The target is a putative transposase domain-containing protein from Cyanophyceae, the cyanobacteria. Its name points to a helix-turn-helix, a fold widely used to grip DNA, and the sequence shown may be only one domain of the whole protein.

Target sequence: MLHKAVQVRLYPSQQQILLAQTFGRARWWWNYALNKSIGTYKQTGKRLGQLALNALLPKLKKAEDTCWLANCYSQVLQATTLNLTTAYKNFFDKRAGFPKFKSK

The site combines two surfaces. Helices contribute Asn31, Leu34, Ile38, Lys42 and Phe91, while a loop contributes Lys94, Gly97, Phe98, Lys100, Phe101 and Ser103. It is therefore greasy and aromatic at its center and positively charged around it. The binder is a nanobody, a single antibody domain that reads its target mainly through three loops, CDR1 to CDR3. Its residues are numbered sequentially along the chain, not by an antibody scheme.

Starting binder sequence: QVQLQESGGGLVQPGGSLRLSCAASGSTFSDYYMGWYRQPPGKQREWVATIVDIGLPFYADSVKGRFAISRDNAKNTVYLQMNDLKPEDTAVYYCNANSYYDDSWGQGTQVTVSS

Folding the sequences together gives this model.
């Protein structure tokens, strides 16, 4: 009996497509929040904390260019904020270098 | 994708100075966070300094006050001025360019601080 390996092109399920979109949206939010934190620090001398960063989301969810954020699970966006503020804490506590953008 | 080329490394006596350069080509330099990392012999690569796109510099504690990062967007170049060099600064120094779309590294330049 000859077993033949067949290379099959697999199409993503709707769950896989949604998961990929979720990761891309979390990456976008990380990069936006990082850039916003730097700009705010230059202007005011203060870094945006977790609460202040999350407070940007309602306005972004209503804006034309970023309203797609309203379709993201809020828990994913809030976890991303926590991860960024943790990265800043690690930097200030000398456990890591300066936070970097996440490239696709 | 940006292409990065480091230069300016060499052998220097303790207490001496060197200036590293990193020339960038192939993309829009002004949008990048530029950084220097180093890999001492037998150790992991470690962060040294970053200069963000709006020009704010940040430094590792081990080099603060001795090293200065700067950028010249007109020349697509980032610099690391290294003063008061110590034997523990001996490493291969790598330039990094980081953006939403790109995380590129140079080939590295050797800095050796020895008597």
């Amino acid at each position: 009996m000859l077993h033949k390996a067949v290379q099959v092109r697999l199409y993503p399920s709707q769950q896989q497509i949604l998961l990929a979109q979720t990761f891309g949206r979390a990456r976008w939010w990380w990069n936006y929040a990082l850039n916003k934190s730097i700009g705010t620090y230059k202007q005011t001398g203060k870094r945006l904390g977790q609460l202040a960063l999350n407070a940007l989301l309602p306005k972004l969810k209503k804006a034309e260019d970023t309203c797609w954020l309203a379709n993201c699970y809020s828990q994913v966006l809030q976890a991303t904020t926590l991860n960024l503020t943790t990265a800043y804490k690690n930097f200030f506590d000398k456990r890591a270098g300066f936070p970097k953008f996440k490239s696709k | 994708q940006v292409q990065l080329q480091e230069s300016g490394g060499g052998l220097v006596q303790p207490g001496g100075s060197l200036r590293l350069s990193c020339a960038a080509s192939g993309s829009t330099f002004s949008d990048y966070y530029m950084g220097w990392y180093r890999q001492p012999p037998g150790k992991q690569r470690e962060w040294v300094a970053t200069i963000v796109d709006i020009g704010l510099p940040f430094y590792a504690d081990s080099v603060k006050g001795r090293f200065a990062i700067s950028r010249d967007n007109a020349k697509n170049t980032v610099y690391l001025q290294m003063n008061d060099l110590k034997p523990e600064d001996t490493a291969v120094y790598y330039c990094n360019a980081n953006s939403y779309y790109d995380d590129s590294w140079g080939q590295g330049t050797q800095v050796t601080v020895s008597s």

Each effect described below rests on how a structure prediction model scores the interface; structures and outcomes alike are computed, not measured.

In the starting complex, binder Trp47, Thr50, Val52 and Phe58 gather around target Phe98, and binder Asp61 and Asp103 form salt bridges with target Lys94 and Lys100.

The first candidate carries D102L, in CDR3. The parent's Asp102 makes only slight contact with target Ser103. Modeling suggests that, upon this mutation, the binder roughly retains its affinity for the target, and the parent sequence stands. Leu102 touches Ser103 just as lightly, so the exchange of charge for grease probably matters little at this edge.

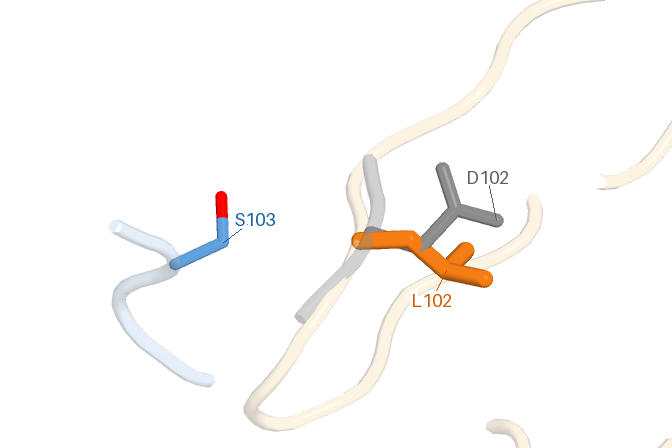
D102L in close-up, with the old side chain gray, the new one orange and target Ser103 blue. In every panel, a dashed line is a polar contact in that particular model; a bond that most other predictions lack is treated as absent in the text.

The second candidate combines Y33R+I54Y+F58L+Y101Q. In the parent, Tyr33 lies against target Leu34, Phe98 and Phe101; Ile54 against Ile38 and Lys42; Phe58 against Phe91 and Phe98; and Tyr101 grazes Ser103 and Lys104. With these mutations introduced, the predicted verdict for binding is impairment, and the parent is kept. The model finds no reliable placement for the new side chains. A charged Arg33 facing greasy residues is a plausible liability, but four changes together leave the cause open.

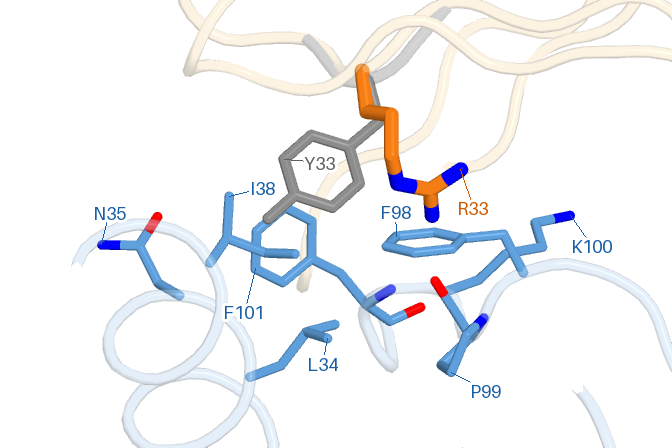
Y33R laid onto the earlier pose, near target Leu34, Ile38, Phe98 and Phe101.

Next comes V52W+F58W+N98L+S99I. Val52 contacts target Ile38 and Phe98, and Phe58 contacts Phe91 and Phe98. Asn98 lies against Lys100 and Phe101, its side chain hydrogen-bonding to the backbone of Phe101, while Ser99 brushes Phe101 and Ser103. Against the target, this set makes for a much worse binder by prediction, and is dropped. No trustworthy contacts emerge. Two bulky tryptophans may crowd the site, and Leu98 cannot replace the hydrogen bond of Asn98; the shares of blame cannot be separated.

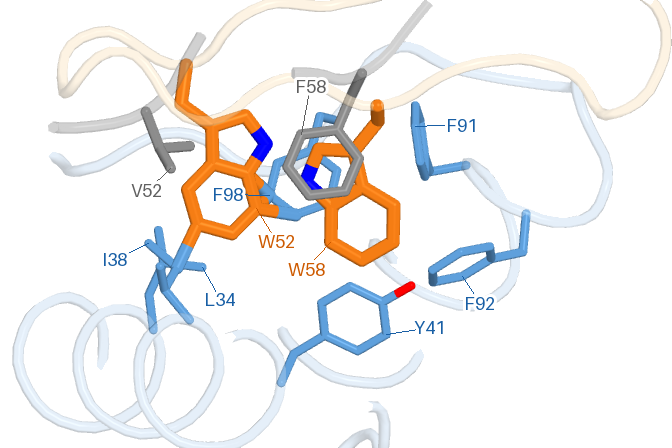
V52W and F58W beside target Ile38, Phe91 and Phe98.

The fourth candidate, N98R+S99P+Y100E+Y101F, rewrites a stretch of CDR3. Besides the contacts already described for Asn98, Ser99 and Tyr101, it alters Tyr100, which lies against target Asn31 and Phe101 and hydrogen-bonds to the backbone of Asn31. The modeled complex suggests that this set, versus the parent sequence, greatly loosens binding, so the parent remains. The new contacts cannot be read with confidence. Arg98 would bring positive charge towards Lys100, a likely repulsion, though the other three changes may share the blame.

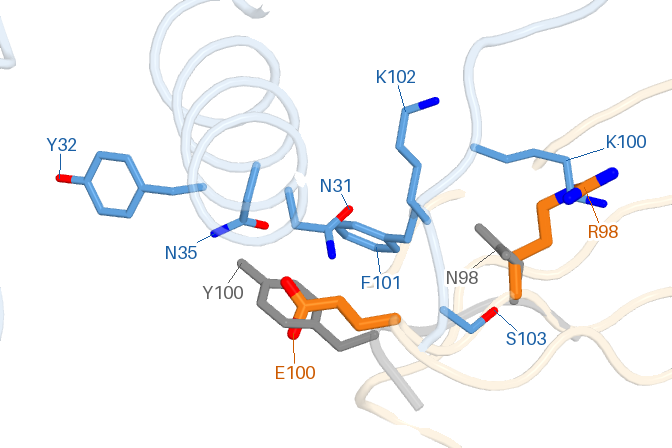
N98R and Y100E laid onto the earlier pose, near target Asn31, Lys100 and Phe101.

L56S is a single change in CDR2, where Leu56 rests on target Lys42. The model suggests that it severely hinders recognition of the target, and Leu56 is retained. The altered complex has no dependable pose. Serine is smaller and more polar, so it probably cannot supply the greasy contact that leucine makes with the long carbon chain of a lysine.

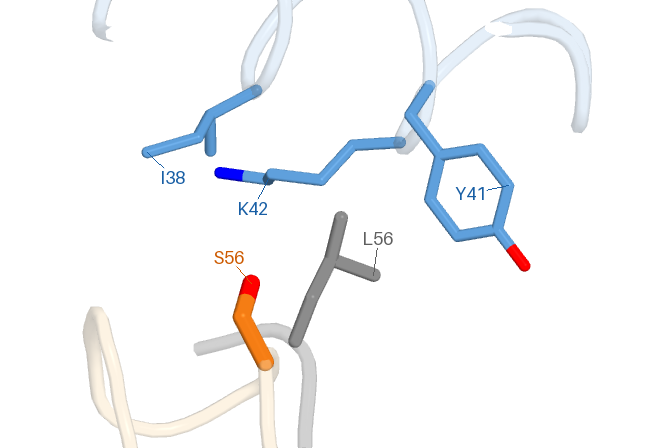
L56S and the neighboring target residues Ile38, Tyr41 and Lys42.

D53L also falls in CDR2. Asp53 only skims target Asn35. Modeling suggests that, upon this mutation, the binder loses much of its affinity for the target, and the parent is unchanged. The size of the loss is not explained by so slight a contact, and the new pose is unreliable. One possibility is that a negative charge is useful here, facing a target rich in lysine.

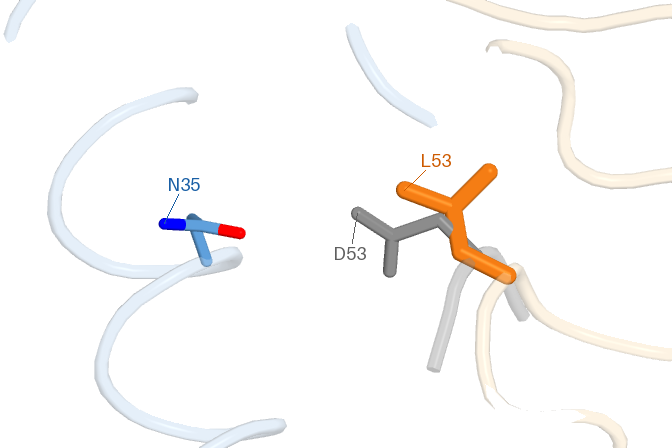
D53L and the nearby target residue Asn35.

N98D tests the CDR3 asparagine alone, with its contacts to target Lys100 and Phe101 and its side-chain hydrogen bond to the Phe101 backbone. If it is introduced, the predicted verdict for binding is severe impairment, and Asn98 stays. No confident arrangement replaces the old one. Aspartate is similar in size and would bring negative charge near Lys100, yet that does not rescue it; the neutral amide of asparagine seems to be what the position needs.

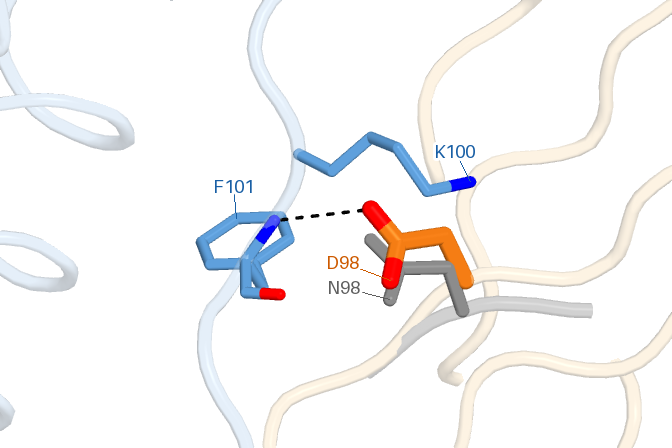
N98D beside target Lys100 and Phe101.

Y100E likewise stands alone, replacing the tyrosine that touches target Asn31 and Phe101 and hydrogen-bonds to the Asn31 backbone. Against the target, it makes for a better binder by prediction, and Glu100 enters the parent sequence. Glu100 still touches Asn31 and Phe101, and its backbone now hydrogen-bonds to the backbone of Lys104. The negative charge may also suit the lysine-rich loop. Evidently Y100E alone does not account for the failure of the earlier four-residue set.

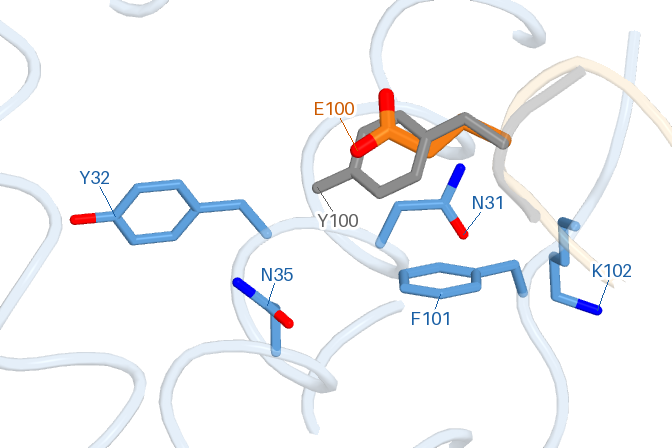
Y100E near target Asn31, Phe101 and Lys102.

Y33N returns to CDR1. In the new parent, Tyr33 lies against target Leu34, Ile38 and Phe101. The modeled complex suggests that this mutation, versus the parent sequence, greatly loosens binding, and Tyr33 is kept. Asn33 touches only Phe101, and backbone hydrogen bonds from Ser99 and Asp102 to Ser103, and from Glu100 to Lys104, disappear. A small polar side chain probably makes a poor substitute for an aromatic ring against this greasy patch.

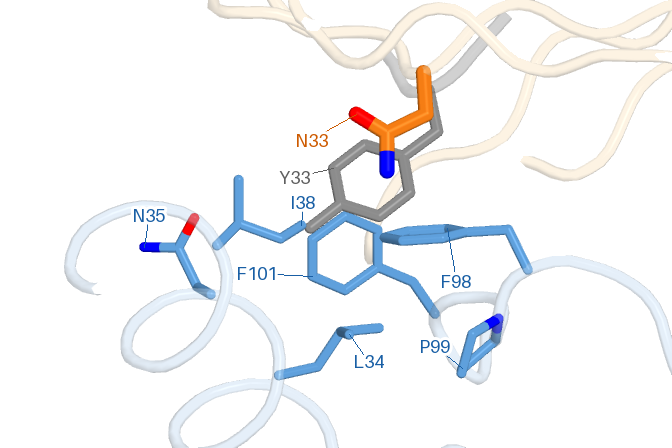
Y33N with target Leu34, Ile38 and Phe101 nearby.

S99N is next. In the parent, the backbone of Ser99, not its side chain, hydrogen-bonds to target Ser103. The model suggests that this mutation severely hinders recognition of the target, and it is not adopted. The new pose is too uncertain to show which contacts survive. Asparagine is bulkier than serine, and the loop may have little room for the extra size.

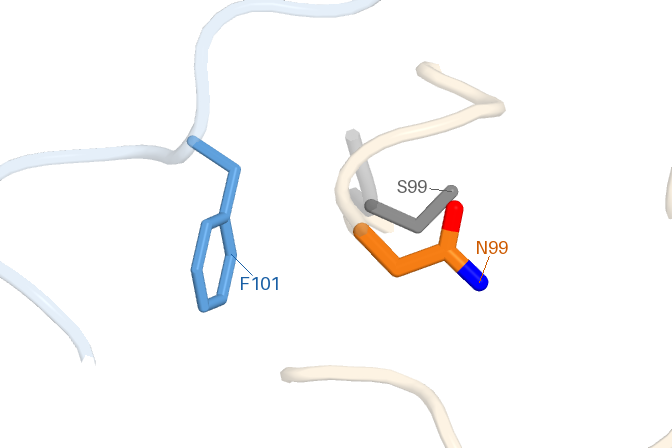
S99N close to target Phe101.

V52T trims grease from CDR2, where Val52 touches target Ile38 and Phe98. Modeling suggests that, upon this mutation, the binder more or less retains its affinity for the target, and Val52 remains in the parent. Thr52 keeps Ile38 but loses Phe98, and the backbone hydrogen bond between Glu100 and Lys104 is lost as well. Threonine is close to valine in size, which may be why the exchange is tolerated.

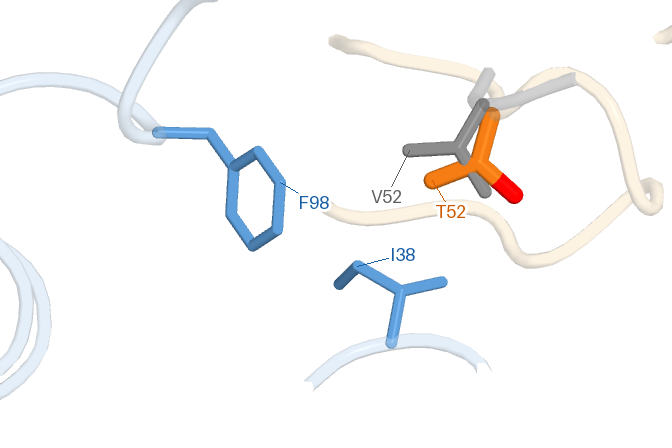
V52T between target Ile38 and Phe98.

F58A removes an aromatic ring from CDR2, one that lies against target Phe91 and Phe98. If it is introduced, the predicted verdict for binding is severe impairment, and Phe58 stays. The model offers no confident pose for the variant. Alanine is far too small to cover the same surface, so the likely cost is lost contact with the two target phenylalanines.

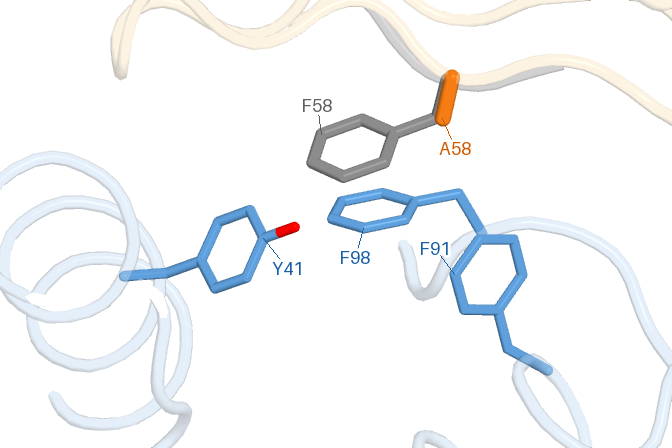
F58A laid onto the earlier pose, near target Tyr41, Phe91 and Phe98.

The next candidate is D31N+Y33H+I54G+E100W. Asp31 has no steady target contact; Tyr33 touches Leu34, Ile38 and Phe101; Ile54 touches Ile38 and Lys42, its backbone hydrogen-bonding to Lys42; and Glu100 touches Asn31 and Phe101. Against the target, this set makes for a better binder by prediction, and all four mutations join the parent. His33 keeps only Phe101, and Gly54 merely grazes Lys42, but Trp100 reaches Trp28, Asn31, Tyr32 and Phe101. That broad aromatic contact may outweigh the losses, though the gain belongs to the set.

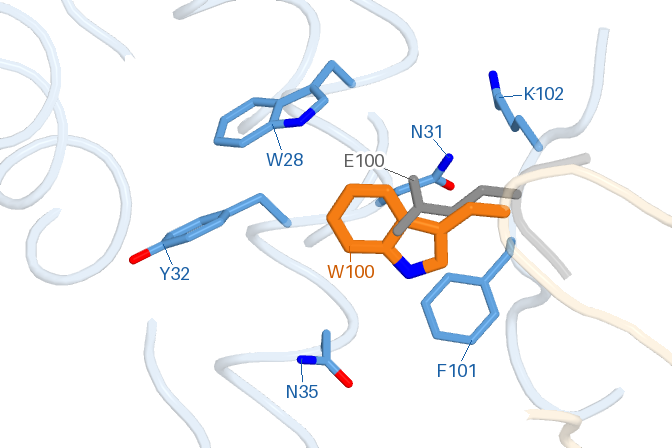
E100W among target Trp28, Asn31, Tyr32 and Phe101.

T50Y+L56P+N98S+S99T follows. Thr50 touches target Phe98, Leu56 touches Tyr41 and Lys42, Asn98 keeps its contacts with Lys100 and Phe101, and Ser99 brushes Phe101 and Ser103. The modeled complex suggests that this set, versus the parent sequence, greatly loosens binding, and none of it is carried forward. No contact can be assigned with confidence. Serine is shorter than asparagine and may not reach the Phe101 backbone, but the other changes could be equally costly.

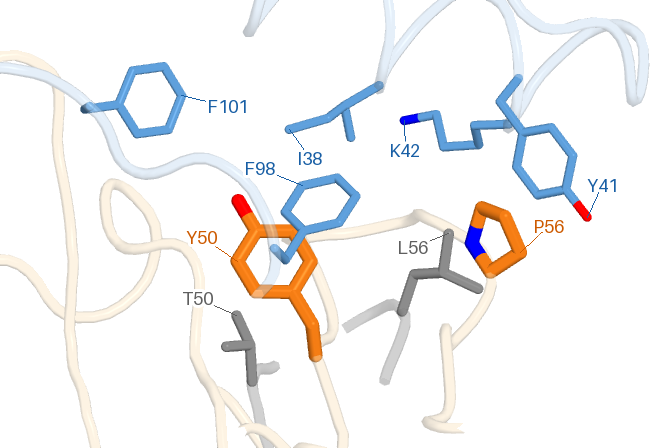
T50Y and L56P near target Tyr41, Lys42 and Phe98.

G54D+N96V+N98L+W100Y changes both CDR2 and CDR3. Gly54 grazes target Lys42, Asn96 grazes Lys100, Asn98 holds Lys100 and Phe101, and Trp100 covers Trp28, Asn31, Tyr32 and Phe101. The model suggests that this set severely hinders recognition of the target, so the parent stands. Its pose is unreliable. Leu98 lacks the polar group that serves Asn98, a probable weakness, but the set does not isolate it.

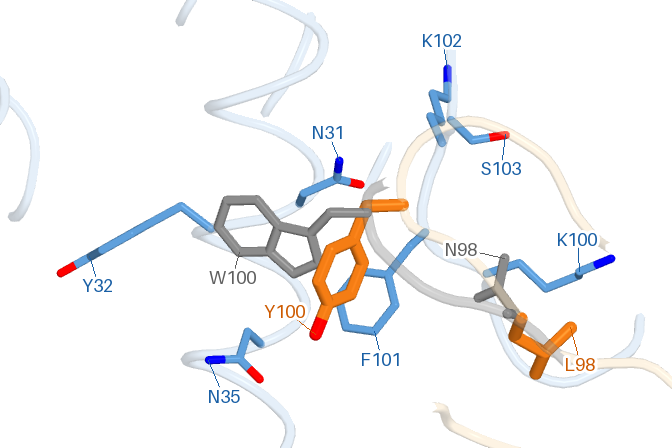
N98L and W100Y laid onto the earlier pose, near target Asn31, Tyr32, Lys100 and Phe101.

F58A is now tried again, in the changed parent, where Phe58 touches target Tyr41 as well as Phe91 and Phe98. Modeling suggests that, upon this mutation, the binder loses much of its affinity for the target, and Phe58 is kept. Again no dependable pose results. The same outcome in two backgrounds strengthens the inference that alanine leaves too much aromatic surface uncovered.

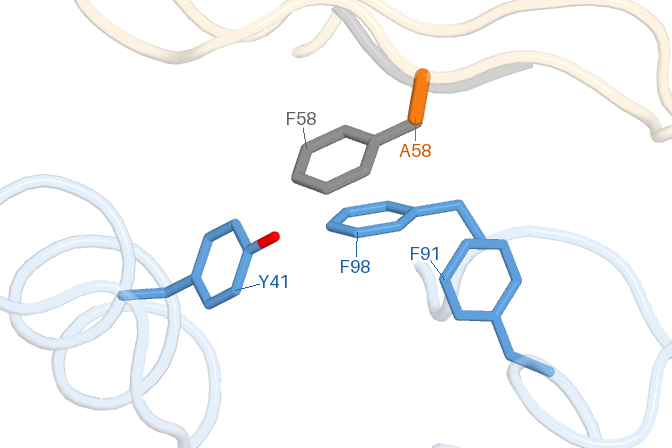
F58A laid onto the updated parent's pose, with target Tyr41, Phe91 and Phe98.

V52T+D53S+F58V+W100E follows. Val52 touches target Ile38 and Phe98, Asp53 has no steady contact, Phe58 touches Tyr41, Phe91 and Phe98, and Trp100 covers its four residues. If the set is introduced, the predicted verdict for binding is severe impairment, and it is discarded. Thr52 only skims Ile38, Val58 loses Tyr41, and Glu100 loses Trp28 and Tyr32. Reduced aromatic contact is a reasonable explanation, but not one that can be pinned to a single position.

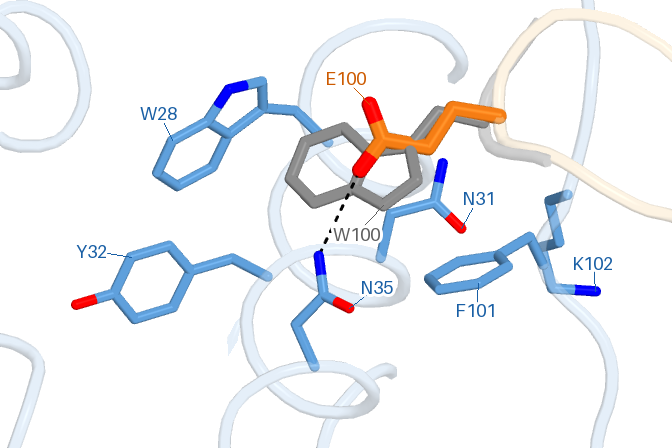
W100E near target Trp28, Asn31, Tyr32 and Phe101.

V52T then appears alone in the parent containing Trp100; Val52 again touches target Ile38 and Phe98. Against the target, it makes for a better binder by prediction, and Thr52 is carried forward. Yet Thr52 barely reaches Ile38 and no longer meets Phe98. The contacts do not explain the gain, nor why the same mutation was neutral beside Glu100; the surroundings evidently matter.

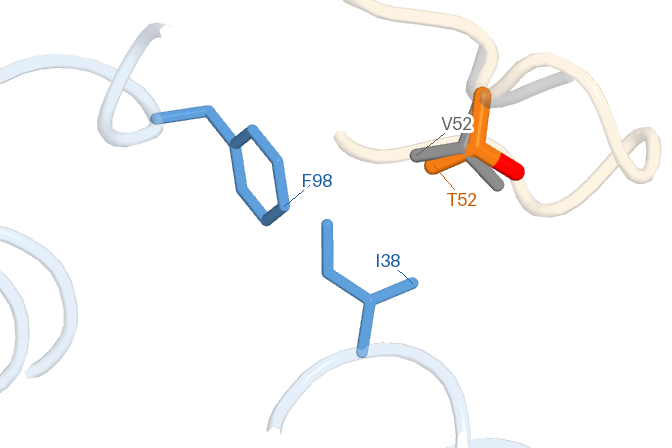
V52T beside target Ile38 and Phe98, in the parent containing Trp100.

The last candidate is D53T, at a CDR2 position with no steady target contact. The modeled complex suggests that this mutation, versus the parent sequence, loosens binding to the target, and Asp53 stays. Thr53 makes no steady contact either, while His33 gains one with Ile38. The contacts leave the loss unexplained, although the removal of a negative charge is again a possible factor.

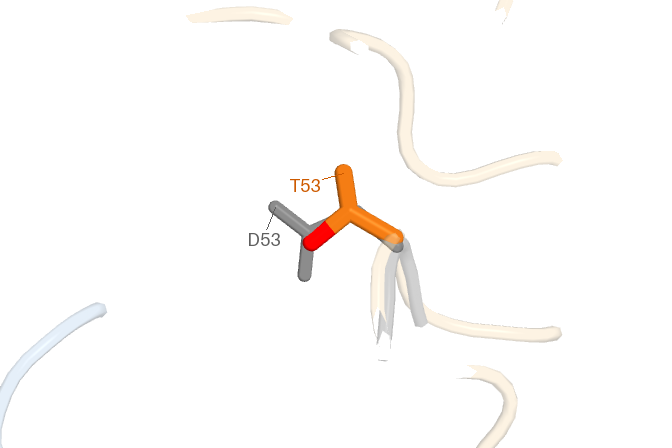
D53T in close-up, with no target residue near enough to be drawn.

The best design is therefore the parent that includes V52T. Relative to the start it carries D31N+Y33H+V52T+I54G+Y100W, and it is predicted to bind far better, through a confidently modeled interface.

Final binder sequence: QVQLQESGGGLVQPGGSLRLSCAASGSTFSNYHMGWYRQPPGKQREWVATITDGGLPFYADSVKGRFAISRDNAKNTVYLQMNDLKPEDTAVYYCNANSWYDDSWGQGTQVTVSS

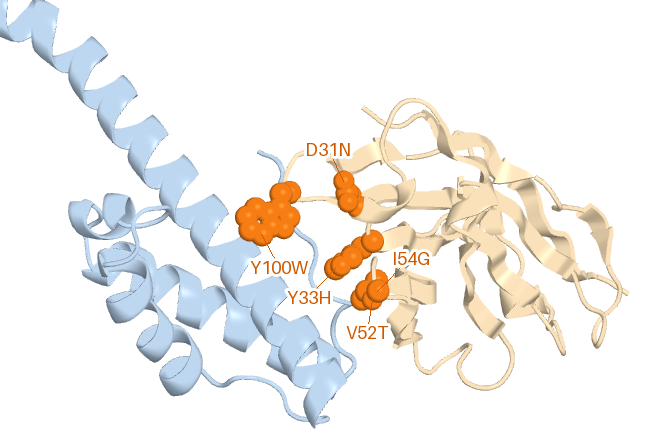
The whole final complex, target pale blue and binder pale orange, with the side chains that differ from the start as orange spheres.

What the predictions favor is an aromatic and greasy center framed by well-placed polar and charged groups. Phe58 is the clearest anchor: it covers target Tyr41, Phe91 and Phe98, and cutting it to alanine fails twice. Trp47 adds to the same patch but is never varied. Leu56 should stay greasy, since serine alone is very costly. At position 100, glutamate improves on tyrosine, and the later arrival of tryptophan coincides with a further gain and wider contact, though three other mutations came with it.

Asn98 calls for a neutral side chain that can hydrogen-bond to the Phe101 backbone: aspartate alone fails badly, and arginine, leucine and serine all occur in failing sets. Ser99 is best left small, as asparagine is poorly tolerated. Position 33 does not accept asparagine in place of tyrosine, while histidine is acceptable within a successful set. Threonine at 52 ranges from neutral to helpful, depending on its surroundings.

Acidic residues suit the target's lysines. Asp61 pairs with Lys94 and Asp103 with Lys100, though neither is tested by mutation. Asp53 is worth keeping even without a clear contact, since leucine and threonine both weaken the prediction, whereas Asp102 can be changed with little effect. Added positive charge near the lysines is best avoided; binder Lys64 already sits close to Lys94 and remains a possible point for improvement.